The site on this collagen-like protein from Gracilibacillus poses a problem of mixed chemistry. Loops crowded with acidic and basic side chains lie beside strands bearing small polar and hydrophobic ones. A binder must cover both surfaces while compensating for the water it strips from charged groups.

Target sequence: MKKSQPYLSLPTISTPTMKHMKLPKNVEILTFVTTSDGEKREYDAEDHHLSESIELFDVEEVSYMLLFVNGMLQPSTHYTVAQGKLVFLTDDVPEKNVPIILQMVKVR

Starting antibody Fv: VH: QVQLQQSGSELVRPGASVKLSCKASGYSFRNSFMHWVKQRPGQGLEWIGTIITNNGHAYYDEKFKNKATLTVDTSSSTAFMQLSSLTSEDSAVYFCTREGSTPRSYIAFAYWGQGTLVTVSA VL: QAVVTQESALTTSPGETVTLTCRSSTGAVTNRNYANWVQEKPDHFFTGLIGDTSKRLPGVPARFSGSLIGHKAALTITGAQTEDESVYFCALKYKDVWVFGGGTKLTVL

The predicted pose of the binder on its target:
Amino acid sequence: MKKSQPYLSLPTISTPTMKHMKLPKNVEILTFVTTSDGEKREYDAEDHHLSESIELFDVEEVSYMLLFVNGMLQPSTHYTVAQGKLVFLTDDVPEKNVPIILQMVKVR
Amino acid sequence: QVQLQQSGSELVRPGASVKLSCKASGYSFRNSFMHWVKQRPGQGLEWIGTIITNNGHAYYDEKFKNKATLTVDTSSSTAFMQLSSLTSEDSAVYFCTREGSTPRSYIAFAYWGQGTLVTVSA
Amino acid sequence: QAVVTQESALTTSPGETVTLTCRSSTGAVTNRNYANWVQEKPDHFFTGLIGDTSKRLPGVPARFSGSLIGHKAALTITGAQTEDESVYFCALKYKDVWVFGGGTKLTVL
């Protein structure tokens, strides 16, 4: 096995192109909270556990979404939001009584 | 205004497959729920399944899981239903229907296509 | 599987109030069944009337109303008109699946 030789010069680092960034003016956050029944795939505004229903944003309106099932962040390919409904796309649905938390964020 | 234009009548043999189309116009096709409904002559309506038009994910009534396959083509704003292994029990009029456009109007069967007659003849 | 039951036929007269019902084999119909009402006119001409139990589709005449009555979903036509002669279907949602009733043929004489 060859012994590593010390380098006499630093590696070359290329400077990345800097892009002009805008400071966001507003952040809107919707937090949807519910509990799985172990069977449902579709969740709508009336499934929200707090005292009033909540209308979900359309997925095309948000900057990003986070879905937590039993505290575990879900891949974006496992769910979608369409026409005010959260829909699980996986073969299985969350187990009965586990908490479901969806956060939808608009950054403007 | 919402319009759903379905493909024309089909006369098919038992054991064959048929693919029905439903072209949408007058609204944004993506991010909607589209349902397919079967009506046999002199009988009521049966819900076949639902497709989410943004990603093509579909789910079905249990009795149609091995009969119907729902797909979408977002570039043409068209939903499709393929019926396989046709029998005389599949002879019916088939409808596409779309949910209401706003979250506050949970009208699942708001807008209907004109229906496509499928006749399975031995 | 759930069975959704409607009256097979009802007869009314112009100007009368008529109520069509939609019963679930699984128990009382609630708002979580999202009752829908659909009208079929001749030659398979379907239009939605009511969804989410009581929400009218825009353009549907105000004489059509939806409600829950006696553990059933109900479609009430206040002041029936001759053009209301049709077949009316209800649909109930059970979690992620829909089940249609058999339809009620309404005759207006």

Every structure and outcome here comes from a computer model, and none from an assay. Heavy- and light-chain residues carry the prefixes H: and L:, numbered sequentially along each chain, while target residues have no prefix. Each mutant is compared with its parent, the best design so far.

## Mutant 1: H:S32Y

H:S32, in CDR-H1, rests against Q83. One would expect the tyrosine variant to bind about as tightly as the parent, which stays. The ring also rests on Q83. Elsewhere, H:Y106 gains a hydrogen bond to K85 while H:R30 loses its salt bridge to E60, changes that may offset each other.

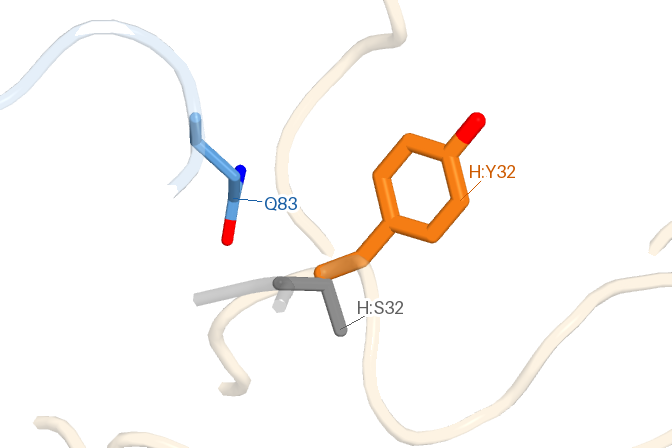
H:S32Y beside Q83, with the old side chain gray, the new one orange and target residues blue. Only one of the repeated predictions is pictured each time, with dashes for its possible hydrogen bonds; the text counts only contacts that most of the models share.

## Mutant 2: H:N55A and H:G100D

H:N55, in CDR-H2, grazes T80 and L89, while H:G100, in CDR-H3, hydrogen-bonds to Q83 through its backbone. The pair is predicted to strengthen binding, and this mutant becomes the parent. Alanine settles against L89, but aspartate hardly reaches Q83, and both H:D100 and H:F33 lack the earlier backbone bonds to it. A methyl group plausibly suits leucine better than an amide does, though neither mutation is tested alone.

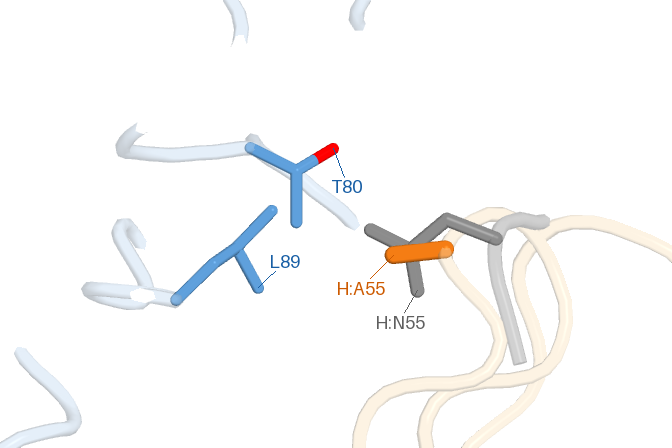
H:N55A with T80 and L89.

## Mutant 3: L:D96G

L:D96, in CDR-L3, lies against K40 and R41 and hydrogen-bonds to the backbone of R41 and E42, despite the nearby negative charge of E42. The binder bearing glycine is predicted to engage the target far less tightly than the parent. The model finds no reliable docking arrangement. Removing the carboxylate probably removes an anchor, and glycine may also loosen the loop.

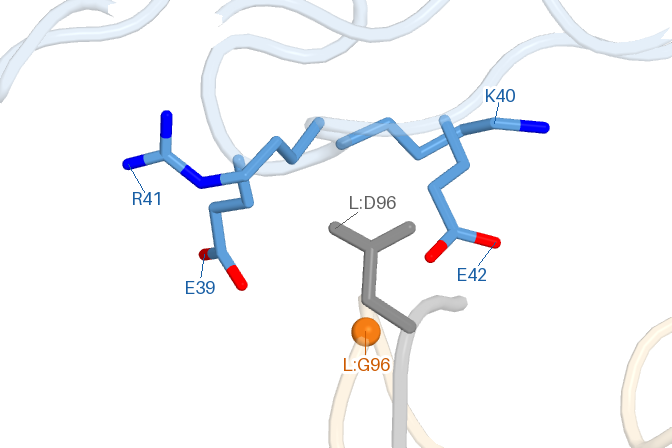
L:D96G with target residues E39 to E42.

## Mutant 4: H:H57F, H:E99R and H:I107Y

H:H57, in CDR-H2, touches L89 and hydrogen-bonds to its backbone. In CDR-H3, H:E99 forms a salt bridge with K85, and H:I107 makes no lasting contact. Predicted binding trails the parent's by a wide margin, and the complex cannot be placed with confidence. Arginine would turn attraction to K85 into repulsion, making it a reasonable suspect, but the mutations are confounded.

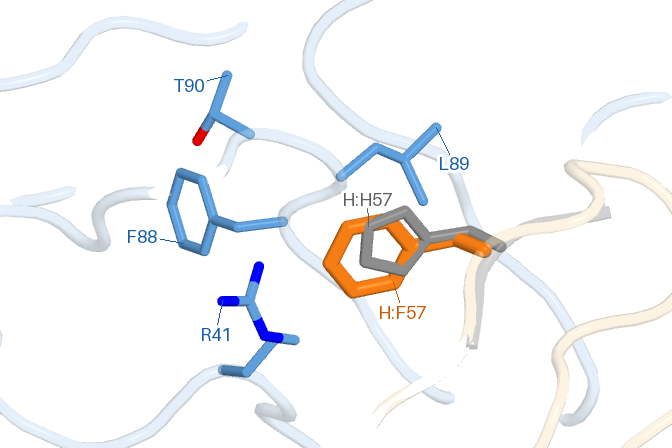
H:H57F with R41, F88, L89 and T90, the variant laid onto the earlier design's pose.

## Mutant 5: H:H57F

Now the histidine at L89 changes alone. One would expect this variant to bind more tightly, and it becomes the parent. Phenylalanine gives up the hydrogen bond but contacts both L89 and R41. A nonpolar ring can cover leucine and lie along arginine, which apparently repays the loss. The previous mutant's setback therefore probably involves H:E99R or H:I107Y.

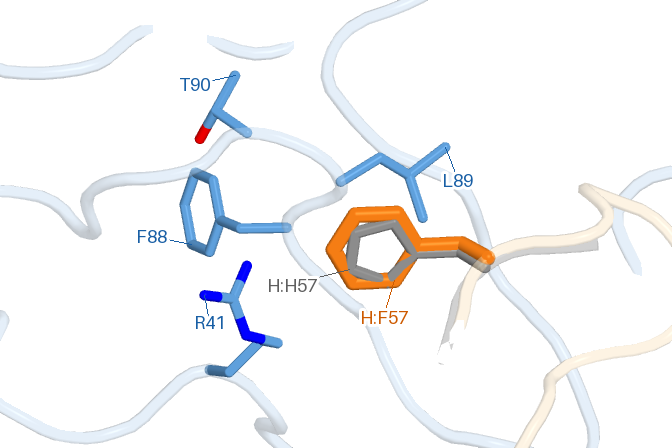
H:H57F with R41, F88, L89 and T90.

## Mutant 6: H:A55I and L:D96N

H:A55 sits on L89, and L:D96 grips the backbone of R41 and E42. In the computational screen, this pair weakens binding and is dropped. Isoleucine reaches T80 as well as L89, but H:N54 loses its hydrogen bond to T80. Asparagine bonds to the backbone of E39 and R41, releasing E42. Either crowding near T80 or the loss of the carboxylate could be responsible.

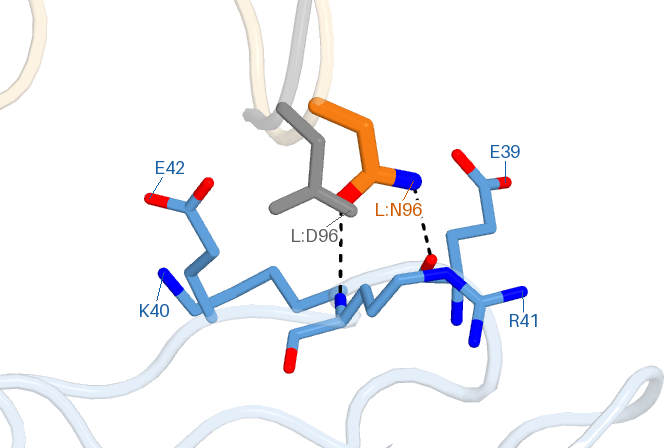
L:D96N with target residues E39 to E42.

## Mutant 7: L:D96G

The aspartate that holds the R41 and E42 backbone is again replaced, now alongside H:F57. This binder is predicted to engage the target much less tightly than its parent. Glycine makes no persistent contact, so the phenylalanine does not appear to make this anchor dispensable.

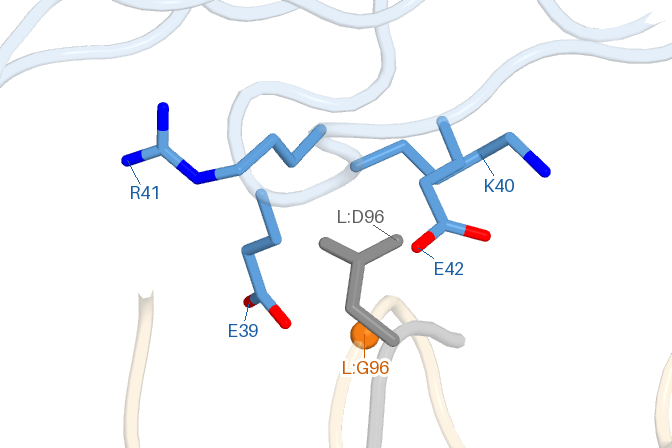
L:D96G with E39, K40, R41 and E42.

## Mutant 8: H:F57K, H:A58T and L:D96G

H:F57 lies against R41 and L89, its neighbor H:A58 has no regular partner, and L:D96 holds the charged loop. Computed binding falls far behind the parent's, with no trustworthy pose. Lysine near R41 looks unfavorable, but L:D96G alone causes a large drop, so we learn little about the heavy-chain mutations.

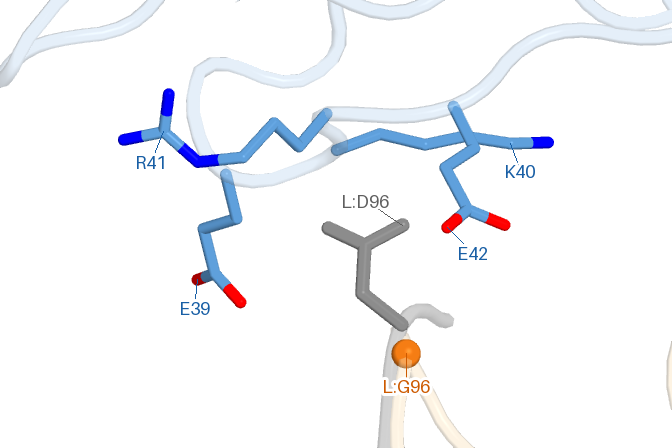
L:D96G with target residues E39 to E42.

## Mutant 9: H:F57Y and L:D96E

Both original residues touch R41, with H:F57 also covering L89 and L:D96 bonding to the loop backbone. One would expect this variant to bind more weakly, so the parent stays. Tyrosine adds a hydrogen bond to R41, and glutamate keeps the backbone bonds but leaves K40. H:N54 and H:A55 gain contacts, while H:Y106 leaves K85 and L:R32 leaves E46. The longer acid may shift the fit, but the contacts do not settle the cause.

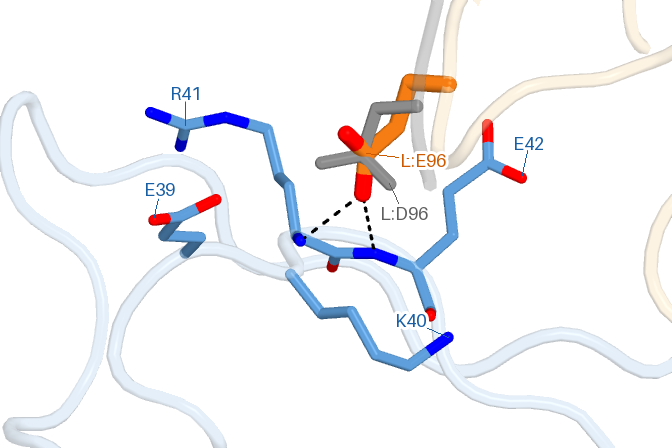
L:D96E with target residues E39 to E42.

## Mutant 10: H:F33Y and H:S101F

H:F33, in CDR-H1, covers A82, Q83, K85 and V87, while H:S101, in CDR-H3, just brushes Q83. The screen predicts weaker binding, and the pair is set aside. Tyrosine keeps the ring's contacts and bonds to the A82 backbone, while H:F101 meets Q83 and G84. These additions do not explain the decline, though burying a hydroxyl or fitting another ring may carry a cost.

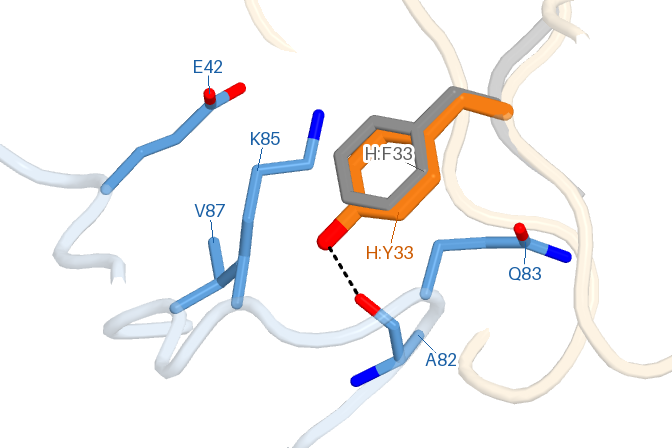
H:F33Y with E42, A82, Q83, K85 and V87.

## Mutant 11: H:P103L

H:P103, in CDR-H3, makes only glancing contact with E55. The binder bearing leucine is modelled to engage the target about as tightly as the parent, which is retained. Leucine finds no stable partner, and H:Y106 slips off K85. In this background the position seems to contribute little.

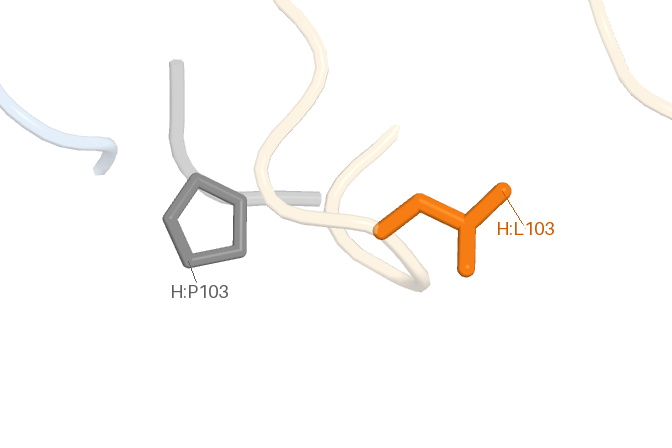
H:P103L with the old binder laid onto the new pose and no target residue close enough to draw.

## Mutant 12: H:I52V, H:D100G and H:P103L

H:I52, in CDR-H2, contacts V87, while H:D100 and H:P103 skim Q83 and E55, respectively. Predicted binding surpasses the parent's, and all three mutations are carried forward. Valine now meets T80, and the restored glycine still only grazes Q83. Leucine lies against D58 and forms a backbone-to-backbone hydrogen bond with G84. H:F33 regains its backbone bond to Q83, while H:N31 loses its own but reaches V59.

Because H:P103L alone changes little, the gain seems to need its companions. Glycine may let the loop reseat, and leucine has the backbone NH that proline lacks.

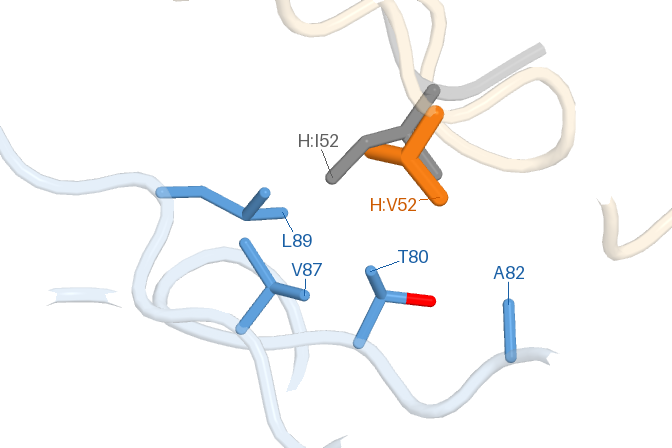
H:I52V with T80, A82, V87 and L89.

## Mutant 13: H:A55N and H:L103P

These mutations restore starting residues where H:A55 touches T80 and L89 and H:L103 engages D58 and G84. One would expect far weaker binding, and the parent stands. Asparagine scarcely meets L89, and proline has no consistent contact. H:N31 also leaves V59, and H:N54 loses its bond to the V81 backbone. At least one of the replaced residues appears important in this background.

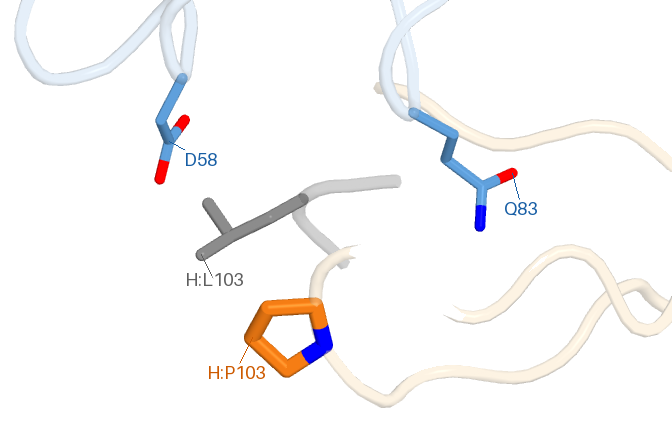
H:L103P with D58 and Q83.

## Mutant 14: H:N54T and L:K95Y

H:N54, in CDR-H2, hydrogen-bonds to T80 and the V81 backbone. L:K95, in CDR-L3, forms salt bridges with D37 and E39 and touches K40. The pair is predicted to weaken binding sharply and is discarded. Threonine merely rests on T80, which H:A55 no longer reaches, and tyrosine keeps only K40. The lost hydrogen bonds and charge pairs are both plausible causes.

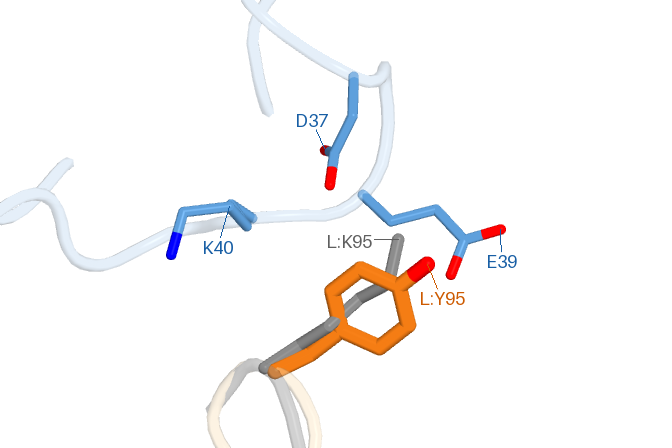
L:K95Y with D37, E39 and K40.

## Mutant 15: H:Y59Q and L:K93Y

H:Y59, in CDR-H2, lies against R41 and E42 and hydrogen-bonds to the latter. L:K93, in CDR-L3, forms a salt bridge with E42, although it sits near K85. This binder is predicted to engage the target far less tightly, and the parent stays. Both replacements hydrogen-bond to E42, but the salt bridge and the ring's packing there disappear, and L:K95 no longer lies against E39. Neutral hydrogen bonds alone may be insufficient around this glutamate.

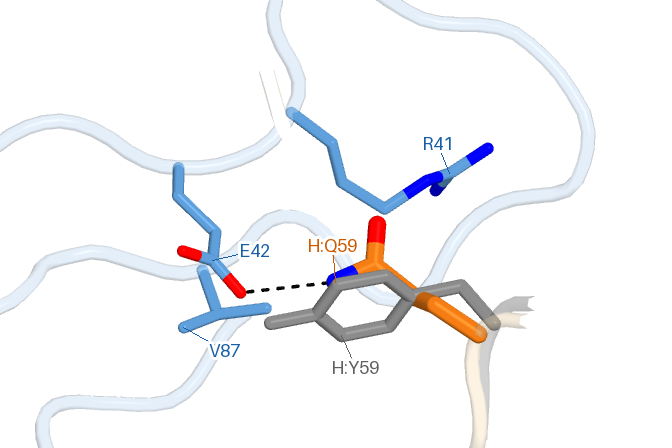
H:Y59Q with R41, E42 and V87.

## Mutant 16: H:F33L and H:A55L

H:F33 spreads over A82, Q83, K85 and V87, and H:A55 fits against T80 and L89. Computed binding trails the parent's, so neither mutation is kept. H:L33 retains only the backbone bond to Q83, while H:L55 trades T80 for T77. Nearby contacts rearrange, and H:N31 loses V59 and E60. Reduced aromatic coverage or extra bulk in CDR-H2 could account for the decline.

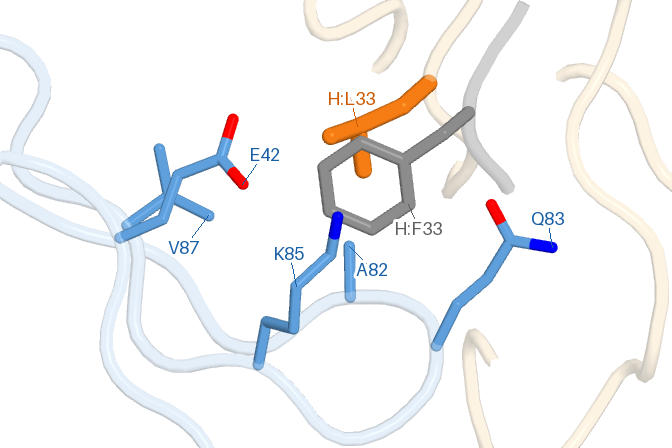
H:F33L with E42, A82, Q83, K85 and V87.

## What the target asks of a binder

The best design overall is mutant 12, which differs from the start by H:I52V, H:N55A, H:H57F and H:P103L. Its modelled interface is confident, and it is predicted to bind far more tightly than the starting antibody.

Final sequence: VH: QVQLQQSGSELVRPGASVKLSCKASGYSFRNSFMHWVKQRPGQGLEWIGTIVTNAGFAYYDEKFKNKATLTVDTSSSTAFMQLSSLTSEDSAVYFCTREGSTLRSYIAFAYWGQGTLVTVSA VL: QAVVTQESALTTSPGETVTLTCRSSTGAVTNRNYANWVQEKPDHFFTGLIGDTSKRLPGVPARFSGSLIGHKAALTITGAQTEDESVYFCALKYKDVWVFGGGTKLTVL

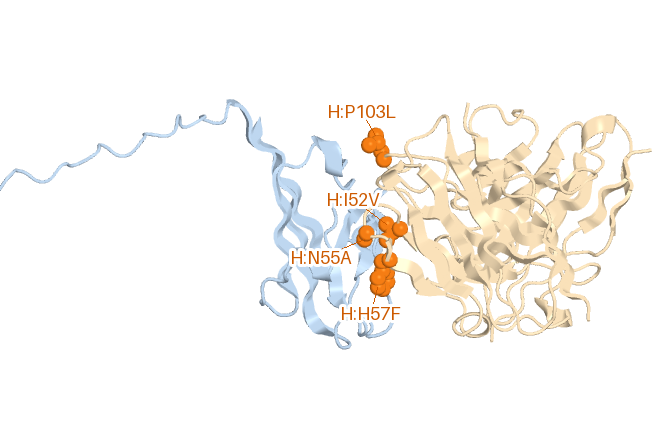
The final complex, with the target pale blue, the binder pale orange and side chains that differ from the start as orange spheres.

On the strands, the predictions favor nonpolar packing, with H:F57 between R41 and L89, H:F33 over A82 and V87, and compact H:V52 and H:A55 near T80. H:N54 adds hydrogen bonds to T80 and V81. In CDR-H3, H:L103 is favored in combination with H:G100 and H:V52.

At the charged positions, they favor keeping L:D96 against the R41 and E42 backbone, L:K95 facing D37 and E39, L:K93 and H:Y59 at E42, and H:E99 opposite K85. The contacts of L:R32 with D44 and D47, H:R30 with E60, and H:R104 with E55 complete the charge pattern but are not probed by mutation.

The clearest thing to avoid is glycine in place of L:D96. Reversing or removing paired charges and enlarging H:A55 also accompany weaker predicted binding, though only in combined mutants. An added hydrogen bond or contact does not by itself predict a tighter binder.